# Fitting an antibody Fv to a Bacteroides toxin

A phenylalanine sits in a surface loop of the target, among methionines and charged side chains, and offers its aromatic ring to an antibody Fv. The target is a RelE/ParE family toxin from a type II toxin-antitoxin system of Bacteroides, possibly a single domain of it. All structures and changes in binding described here come from computation, not measurement.

Target sequence: MEIVWLASAIEDFVSLLEKVDSLFGKAVATKVKYKISSHINLLASFPCMGMRDFYFSDDKYDVRYLINTPNVIYYAISRNEILIISILDTRQSPEMIRHTIAEILKQSR

Starting Fv: VH: QVQLVQSGAEVKKPGASVKVSCKASGYTFTNNDMHWVRQAPGQGLEWMGRIRLLFGITKYAPRLQDRVTMTRDTSTSTVYMELSSLRSEDTAVYYCAREPADGIDYWGQGTTVTVSS VL: DVVMTQSPLSLPVTLGQPASISCKSSQSLLLASGKISLNWFQQRPGQSPRRLIYWASNRDSGVPDRFSGSGSGTDFTLKISRVEAEDVGVYYCMQDSKNPVTFGQGTRLEIK

The two are predicted to dock like this:
Amino acid sequence: MEIVWLASAIEDFVSLLEKVDSLFGKAVATKVKYKISSHINLLASFPCMGMRDFYFSDDKYDVRYLINTPNVIYYAISRNEILIISILDTRQSPEMIRHTIAEILKQSR
Amino acid sequence: QVQLVQSGAEVKKPGASVKVSCKASGYTFTNNDMHWVRQAPGQGLEWMGRIRLLFGITKYAPRLQDRVTMTRDTSTSTVYMELSSLRSEDTAVYYCAREPADGIDYWGQGTTVTVSS
Amino acid sequence: DVVMTQSPLSLPVTLGQPASISCKSSQSLLLASGKISLNWFQQRPGQSPRRLIYWASNRDSGVPDRFSGSGSGTDFTLKISRVEAEDVGVYYCMQDSKNPVTFGQGTRLEIK
């Protein structure tokens, strides 16, 4: 299946890597970049490996997330595409995460 | 080896509350959700709700949502289900069941709750 | 709520013969991913339920190959190609595509 990154996910990924680089240096940021990218790339073969988010899922989108500690990678499956929605730190409040995903999905419809 | 070990049997009077625990081992606790399902004597299975263990977010069956509370303690890998304002029709075996990505797959041994006046 | 209707509710079977259990849902269980959110569980007498089939047709690890699931949309079938004594129990279908999660009424399989 084809993996498509939403702008929100690209922005999240860049911001995350800049923060890791600032705190821990480029070598650690490169390892984190590879860890997240490799995990996401598995979705091409195993689109349903993530936990299903039944609050956001509907007839058009099967919304799921991968756990890539300390982050979650939210994505949606629709027809032949896997949409990478957002990369969020699990230490955020559940309400903030829900609001963020809701706003992204609203804009994508 | 996946294990879900539930707390022991309870006998309660109508109007009381019961809190059943489910301790998980043998897998990554927060990579799963947990369901609670009950079975009255000689009856089928009734879904009570689920808790998303990573975030602590819950969804309850509409029939029970005013009386059921599900919580978890990630430090002990334990899920709790509390049912309040007990009635005789709440007499049942209560199961916890884990849900990885492909749906509910493994069930605890069950906890018998008897509500009698 | 998605209503899950099983038939038959009682299924006496001769040892070694095939058995077939029907499950119908009041709504489609097809997810946007193409997976079908239909599961089959076996509950032996005095035991907790055990998963047999997930995503309508995928056999769970350790489940004998005499068990098979099929169907699409709203109509599903669990088949046992050759019933053995250990297959006695109650079989449930379950949907988890929509809240609340719902089960069929159960089909009691017995050896006649």
């Amino acid at each position: 299946m084809e993996i498509v990154w939403l702008a929100s996910a690209i922005e999240d990924f860049v911001s995350l890597l800049e923060k890791v680089d600032s705190l821990f240096g480029k070598a650690v940021a490169t390892k984190v970049k590879y860890k997240i990218s490799s995990h996401i790339n598995l979705l091409a073969s195993f689109p349903c490996m993530g936990m299903r988010d039944f609050y956001f899922s509907d007839d058009k989108y099967d919304v799921r997330y991968l756990i890539n500690t300390p982050n979650v990678i939210y994505y949606a499956i629709s027809r032949n595409e896997i949409l990478i929605i957002s990369i969020l730190d699990t230490r955020q409040s559940p309400e903030m995460i829900r609001h963020t995903i809701a706003e992204i999905l609203k804009q994508s419809r | 080896q996946v294990q879900l070990v539930q707390s022991g049997a309870e006998v309660k009077k109508p109007g009381a509350s019961v809190k059943v625990s489910c301790k998980a081992s043998g897998y990554t606790f927060t990579n799963n959700d947990m369901h609670w399902v009950r079975q009255a004597p000689g009856q089928g299975l009734e879904w009570m709700g689920r808790i998303r263990l990573l975030f602590g977010i819950t969804k309850y069956a509409p029939r029970l949502q005013d009386r059921v509370t599900m919580t978890r303690d990630t430090s002990t890998s334990t899920v709790y289900m509390e049912l309040s304002s007990l009635r005789s029709e709440d007499t049942a075996v209560y199961y916890c069941a884990r849900e990885p990505a492909d749906g509910i797959d493994y069930w605890g041994q069950g906890t018998t709750v008897t509500v009698s006046s | 709520d998605v209503v899950m209707t099983q038939s038959p509710l009682s299924l006496p079977v001769t040892l070694g013969q095939p058995a077939s259990i029907s499950c119908k849902s009041s709504q489609s269980l097809l997810l946007a991913s193409g997976k079908i959110s239909l599961n089959w569980f076996q509950q032996r007498p005095g035991q907790s339920p055990r998963r047999l089939i997930y995503w309508a047709s995928n056999r769970d690890s350790g489940v004998p190959d005499r068990f098979s699931g099929s169907g699409s949309g709203t109509d599903f079938t669990l088949k046992i190609s050759r019933v053995e004594a250990e297959d006695v129990g109650v079989y449930y279908c379950m949907q988890d595509s929509k809240n609340p999660v719902t089960f069929g009424q159960g089909t009691r399989l017995e050896i006649k």

The prefixes H: and L: mark the binder's heavy and light chains, and residues without a prefix belong to the target. Numbering runs sequentially along each chain and follows no antibody scheme. Each step modifies the running best, which at first is the starting Fv.

## Step 1: H:N31D, H:D33N and H:R52I

Applied together, H:N31D, H:D33N and H:R52I are predicted to be highly beneficial for binding. In CDR-H1, positions 31 and 33 keep their respective contacts with Ile67 and Met51. In CDR-H2, H:Arg52 had a salt bridge to Asp53 and hydrogen bonds to Tyr65 and the backbone of the target's Arg52. Isoleucine gives these up and rests against Phe54, while nearby H:Phe55 gains Tyr74 and Arg98.

Nonpolar packing may suit this spot better than a polar network that is costly to desolvate, although this step cannot apportion the credit. All three replacements are carried forward.

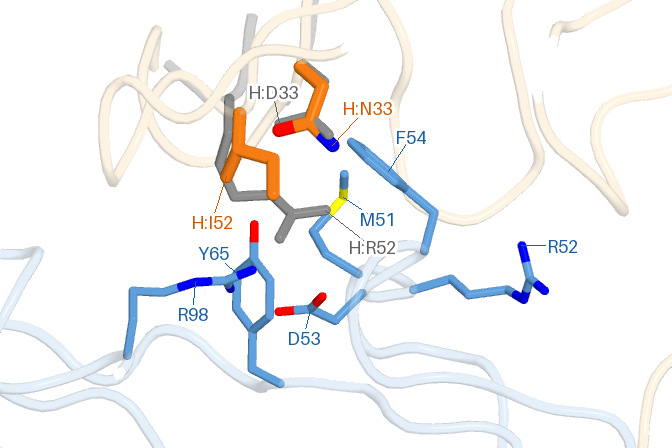
H:R52I and H:D33N near Met51, Asp53, Phe54 and Tyr65, with old side chains gray, new ones orange and target residues blue. Each close-up shows one of several predicted models, with close polar atoms joined by dashes; the text goes by what most predictions agree on, which may be fewer bonds.

## Step 2: H:I52L

The H:I52L variant, set against the running best, is predicted to be a stronger binder. Leucine touches Phe54 as isoleucine did, and the backbone hydrogen bond from L:Ser97 to Arg52 disappears. These contacts do not explain the gain, but moving the branch away from the backbone may improve the fit against the ring. This variant becomes the running best.

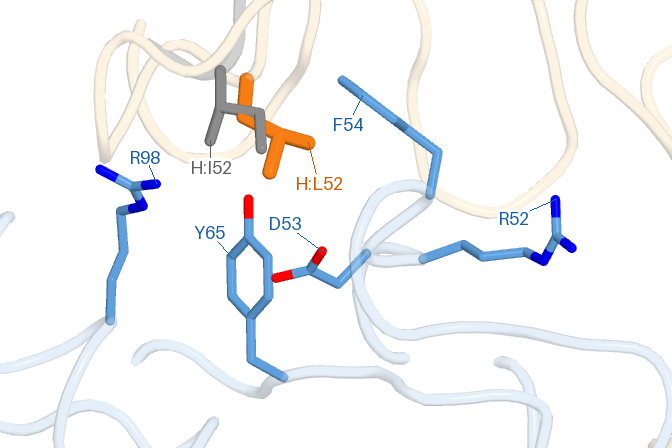
H:I52L beside Asp53, Phe54 and Tyr65.

## Step 3: L:N99S

Following L:N99S, the modelled complex is less stable. The CDR-L3 asparagine only grazes Phe54, and the shorter serine makes no lasting contact. H:Leu52 and H:Lys59 also lose the ring, suggesting that the asparagine helps organize the packing around it. Asparagine stays.

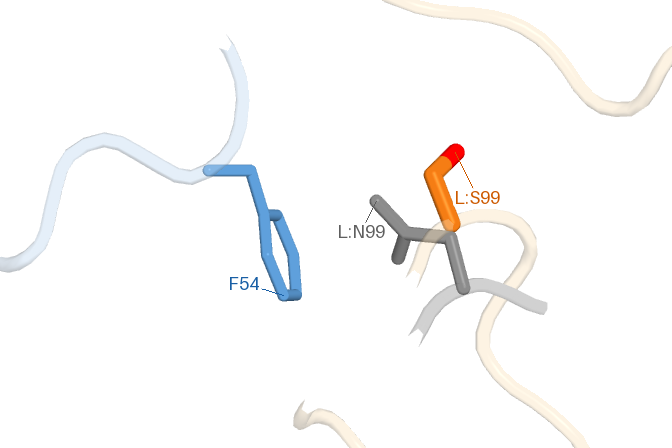
L:N99S beside Phe54.

## Step 4: H:T30A

Should the binder carry H:T30A, its affinity is expected to hold roughly steady. Either side chain merely brushes Ile67 from CDR-H1, so trimming threonine probably costs little. A backbone hydrogen bond appears between H:Ala101 and Arg64 without evident benefit. The running best is unchanged.

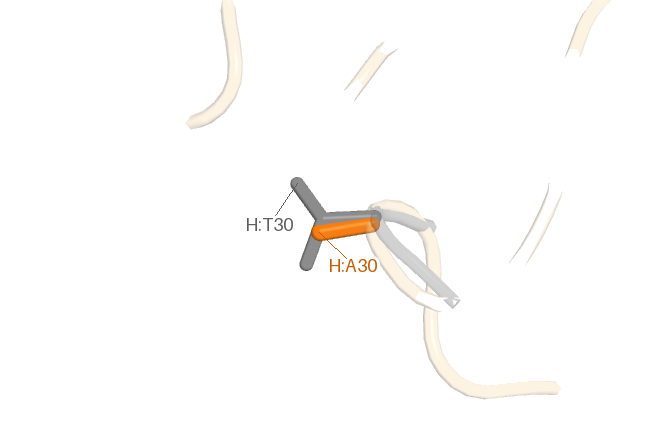
H:T30A, with no target residue near enough to be drawn.

## Step 5: H:R50F, H:K59W and L:K35A

Once H:R50F, H:K59W and L:K35A are made, the binder is predicted to grip the target far more loosely than the running best does. In CDR-H2, H:Phe50 still meets Phe54, but H:Trp59 lies against Tyr55 instead, and H:Leu52 loses Phe54 too. In CDR-L1, alanine gives up the lysine's contact with Cys48. Disruption of either patch could be responsible, as could the removal of positive charge. None of the replacements is kept.

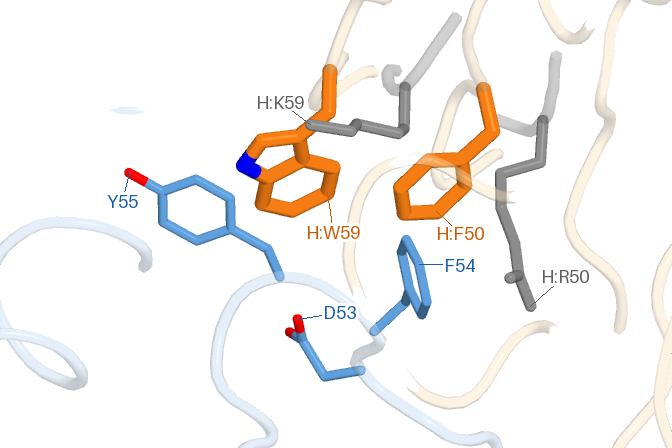
H:K59W and H:R50F near Asp53, Phe54 and Tyr55.

## Step 6: H:D31L, H:R50Y and L:A32K

In this binder, H:D31L, H:R50Y and L:A32K are predicted to be highly detrimental to binding. Beforehand, H:Asp31 touches Ile67, H:Arg50 touches Phe54, and L:Ala32 of CDR-L1 nestles against Lys60, Tyr61 and Asp62. The variant cannot be placed reliably on the target, so there are no new contacts to explain the loss. The running best stands.

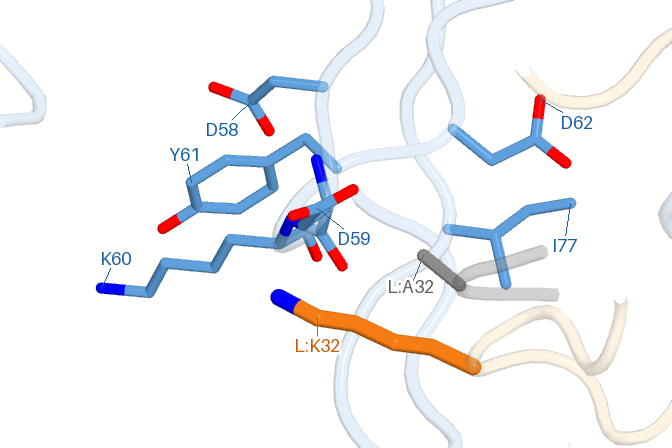
L:A32K, laid onto the earlier design's pose, near Lys60, Tyr61, Asp62 and Ile77.

## Step 7: H:N33D

Compared with the running best, the H:N33D variant is computed to be a weaker binder. It undoes one replacement from step 1, and both side chains lie against Met51. Since their shapes are nearly identical, charge is the likely cause: a carboxylate is harder to strip of water beside methionine than a neutral amide is. H:Asn33 is retained, and probably accounts for part of the earlier gain.

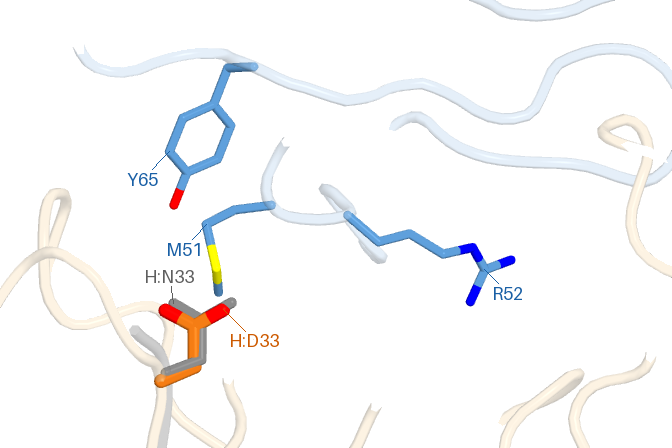
H:N33D near Met51, Arg52 and Tyr65.

## Step 8: H:N32Y, H:A101S and L:A32G

After H:N32Y, H:A101S and L:A32G, the complex is predicted to be less stable. H:Tyr32 only skims Met51, as asparagine did. In CDR-H3, H:Ser101 keeps alanine's contact with Met49 and adds hydrogen bonds to Arg64 and the Cys48 backbone. L:Gly32, however, trades alanine's snug fit against Lys60, Tyr61 and Asp62 for glancing contacts. That loss may outweigh the new bonds, though the effects are not separated. The variant is set aside.

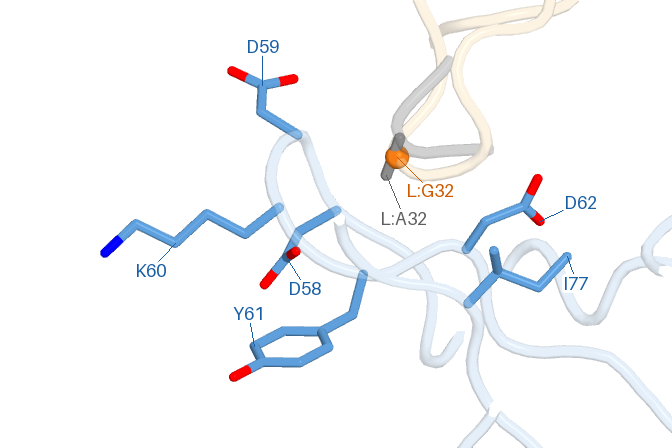
L:A32G near Asp59, Lys60, Tyr61, Asp62 and Ile77.

## Step 9: H:R50F, H:L52R and H:L54W

If the binder carries H:R50F, H:L52R and H:L54W, its predicted affinity falls steeply. In the running best, H:Arg50 and H:Leu52 meet Phe54, while H:Leu54 covers Tyr65 and Ile67. Rearranging charge and adding bulky rings across CDR-H2 may spoil this fit, but no trustworthy bound arrangement emerges to show how. All three replacements are dropped.

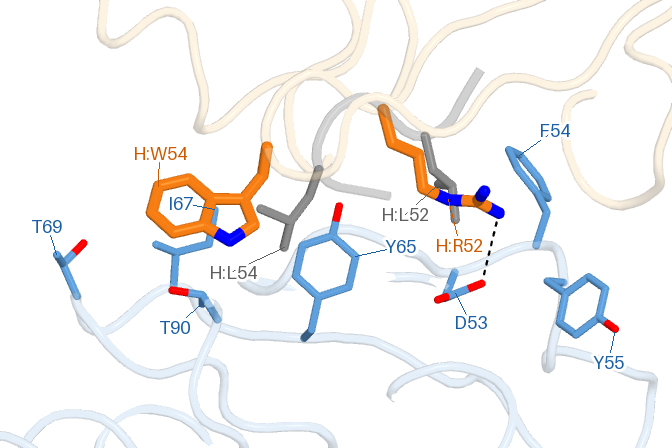
H:L54W and H:L52R near Asp53, Phe54, Tyr65 and Ile67.

## Step 10: H:T30S, H:R50D and L:A32E

With H:T30S, H:R50D and L:A32E in place, the binder is expected to hold the target much more loosely. H:Ser30 remains marginal, but the short, acidic H:Asp50 scarcely reaches Phe54. H:Leu52 loses that ring, H:Leu54 loses Tyr65, and H:Asn33 exchanges Met51 for hydrogen bonds to Tyr65 and the Arg52 backbone. L:Glu32 leaves Tyr61 and Asp62 for Ser78 and a hydrogen bond to the Arg79 backbone. The new polar contacts apparently do not repay the lost packing, and the running best stays.

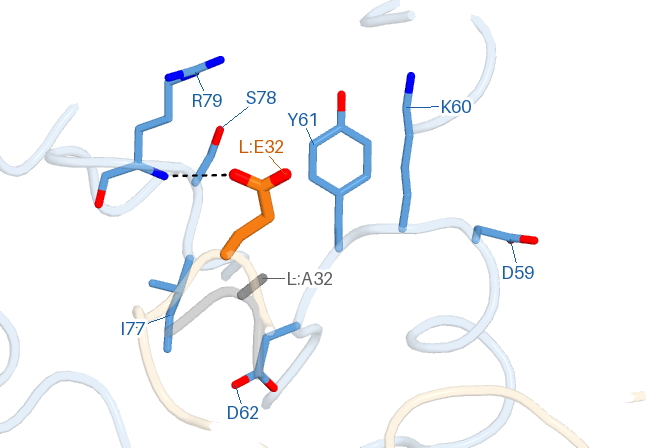
L:A32E near Lys60, Tyr61, Asp62, Ser78 and Arg79.

## Step 11: L:A32P

Applied to this binder, L:A32P is predicted to be about neutral for binding. Compact proline preserves alanine's contacts with Lys60, Tyr61 and Asp62. L:Leu31 loses Arg52 and L:Ser33 loses its hydrogen bond and packing with Asp62, while L:Ser97 regains its backbone bond to Arg52. Either these changes balance or each matters little. Alanine is kept.

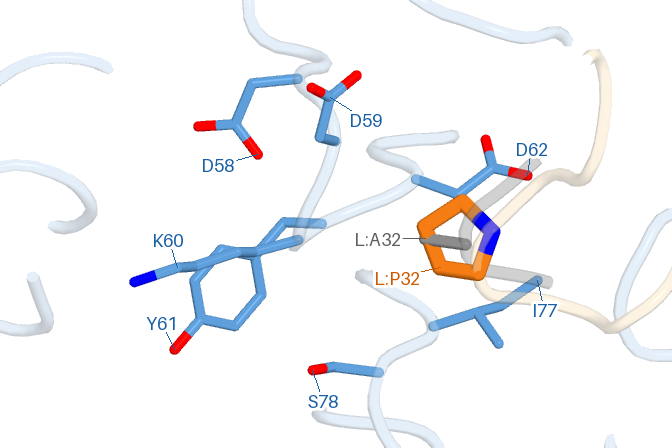
L:A32P near Lys60, Tyr61, Asp62 and Ile77.

## Step 12: H:R50L, H:P100L and L:K98Y

The variant with H:R50L, H:P100L and L:K98Y is modelled as a far weaker binder than the running best. It replaces the arginine beside Phe54, a CDR-H3 proline that grazes Met51, and the CDR-L3 lysine that forms a salt bridge with Asp59. Tyrosine cannot supply that charge, and losing proline may loosen its loop, but the variant's placement is too uncertain to identify a cause. Nothing is carried forward.

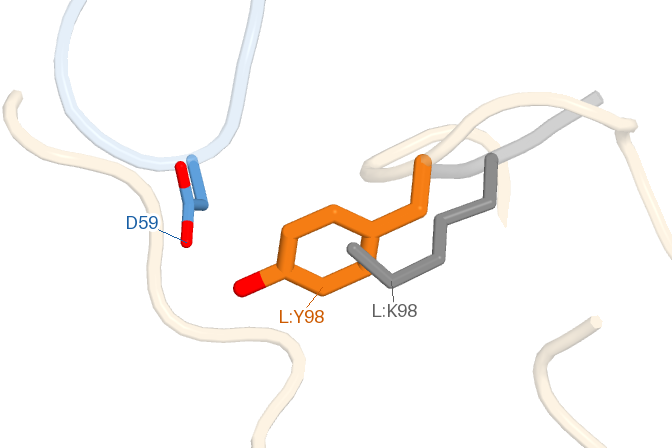
L:K98Y beside Asp59.

## Step 13: H:F55Y

Following H:F55Y, the computed stability of the complex is lower. This CDR-H2 phenylalanine spans the strand residues Tyr65 and Tyr74 and the helix residues Pro94 and Ile97. Tyrosine keeps only the helix contacts. Its hydroxyl probably fits poorly in this largely nonpolar pocket and displaces the ring. Phenylalanine stays.

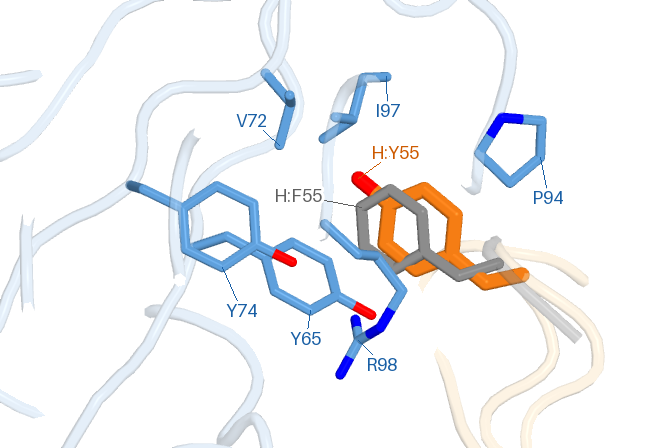
H:F55Y among Tyr65, Val72, Tyr74, Pro94 and Ile97.

## Step 14: H:T30L

Should the binder carry H:T30L, its predicted affinity stays about level. Leucine, like threonine and alanine, hardly reaches Ile67. Extra hydrophobic surface seems to earn nothing where it has so little to lie against. Threonine remains.

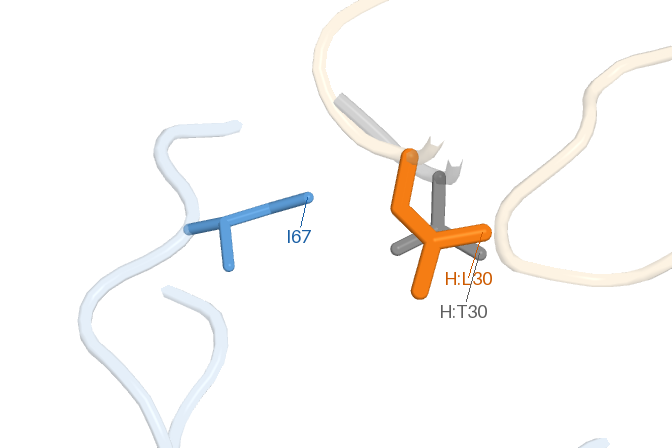
H:T30L near Ile67.

## Step 15: H:A101G

Once H:A101G is made, the modelled grip on the target is looser. Alanine's contact with Met49 gives way to a hydrogen bond between the backbones of the glycine and Arg52. Neighbouring H:Asp102 gains contact with Arg52 and a salt bridge to Arg64. The lost methyl packing, perhaps along with greater flexibility in CDR-H3, appears to cost more than these additions return. Alanine is retained.

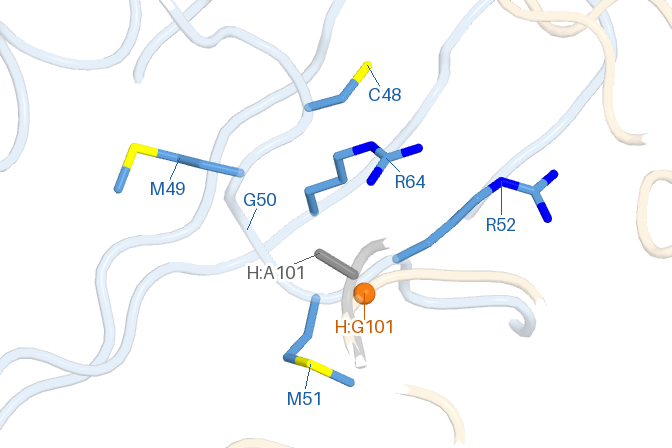
H:A101G near Cys48, Met49, Arg52 and Arg64.

## Step 16: L:A32W

Introduced into this binder, L:A32W is predicted to be very harmful to binding. Tryptophan keeps Lys60 and Tyr61, spreads onto Asp59, Ile77, Ser78 and Arg79, and forms hydrogen bonds to the backbones of Asp59 and Lys60. Both it and L:Ser33 lose Asp62, and L:Leu31 loses Arg52.

Proline causes the same losses at the neighbouring positions without a predicted penalty, so those alone are an unlikely explanation. More plausibly, the large indole strains a site suited to a compact residue. The replacement is discarded.

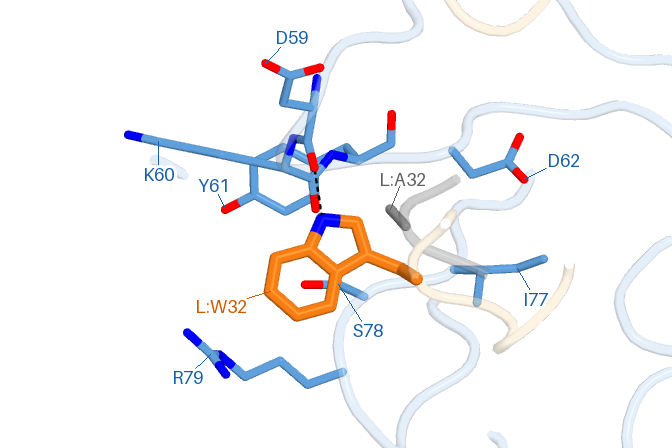
L:A32W near Asp59, Lys60, Tyr61, Asp62, Ile77 and Arg79.

## Step 17: H:L52F, L:A32S and L:S33A

Set against the running best, the variant with H:L52F, L:A32S and L:S33A is predicted to bind much more weakly. It enlarges a side chain next to Phe54, adds a hydroxyl near Tyr61, and removes the hydroxyl that bonds to Asp62. Without a dependable model of the complex, the loss cannot be traced to any one of them. The running best is unchanged.

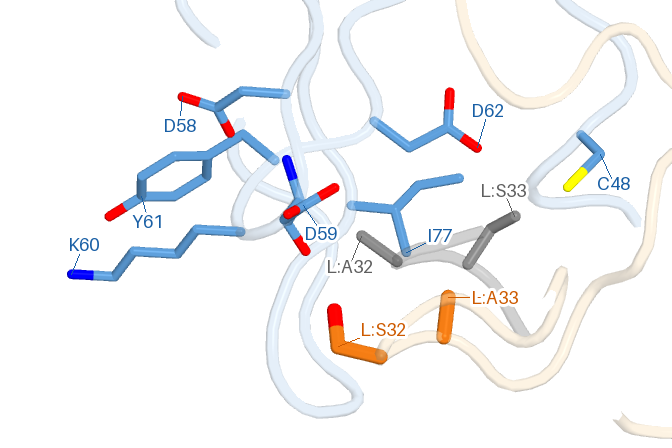
L:A32S and L:S33A, laid onto the earlier design's pose, near Lys60, Tyr61, Asp62 and Ile77.

## Step 18: H:D31N

After H:D31N, the complex is expected to be about equally stable. Aspartate and the restored asparagine both rest against Ile67. Charge seems unimportant here, unlike at heavy-chain position 33, which suggests that H:N31D contributes little in step 1. Aspartate is kept.

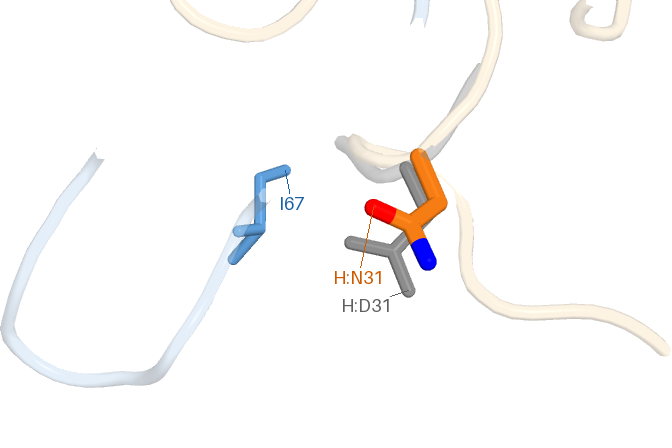
H:D31N beside Ile67.

## The resulting design and what the target wants

The best design overall comes from step 2. It carries H:N31D, H:D33N and H:R52L relative to the starting Fv and is predicted to bind far better, with a confidently modelled interface.

Final Fv: VH: QVQLVQSGAEVKKPGASVKVSCKASGYTFTDNNMHWVRQAPGQGLEWMGRILLLFGITKYAPRLQDRVTMTRDTSTSTVYMELSSLRSEDTAVYYCAREPADGIDYWGQGTTVTVSS VL: DVVMTQSPLSLPVTLGQPASISCKSSQSLLLASGKISLNWFQQRPGQSPRRLIYWASNRDSGVPDRFSGSGSGTDFTLKISRVEAEDVGVYYCMQDSKNPVTFGQGTRLEIK

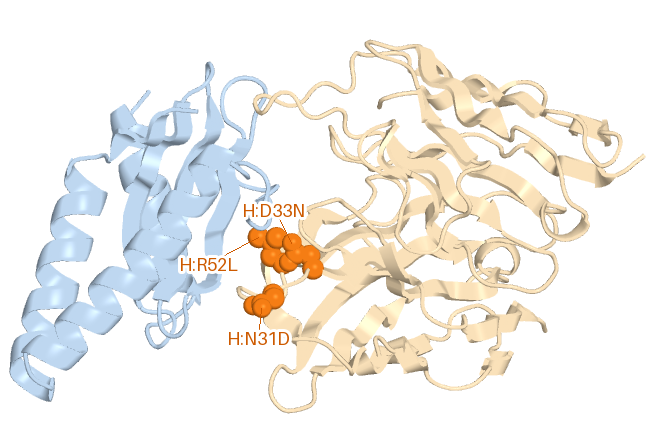
The whole final complex, with the target pale blue, the binder pale orange and side chains that differ from the start as orange spheres.

The predictions favor close packing around Phe54, supplied by H:Arg50, H:Leu52, H:Ile57 and H:Lys59 and apparently supported by L:Asn99. Leucine is preferred to isoleucine at heavy-chain position 52. Keeping H:Arg50 is prudent, since every variant lacking it fares far worse, although it is never replaced alone. Next to this cluster, H:Leu54 covers Tyr65 and Ile67, and the pocket between strands and helix prefers H:Phe55 to tyrosine.

At the methionines, the models favor neutral H:Asn33 against Met51 and the methyl group of H:Ala101 against Met49. Beside Lys60, Tyr61 and Asp62, light-chain position 32 is best filled by compact alanine or proline. Heavy-chain positions 30 and 31 tolerate the single replacements tried but gain nothing from them.

The predictions argue against a negative charge beside Met51, a bulky ring at light-chain position 32, and giving up established packing for extra hydrogen bonds or salt bridges.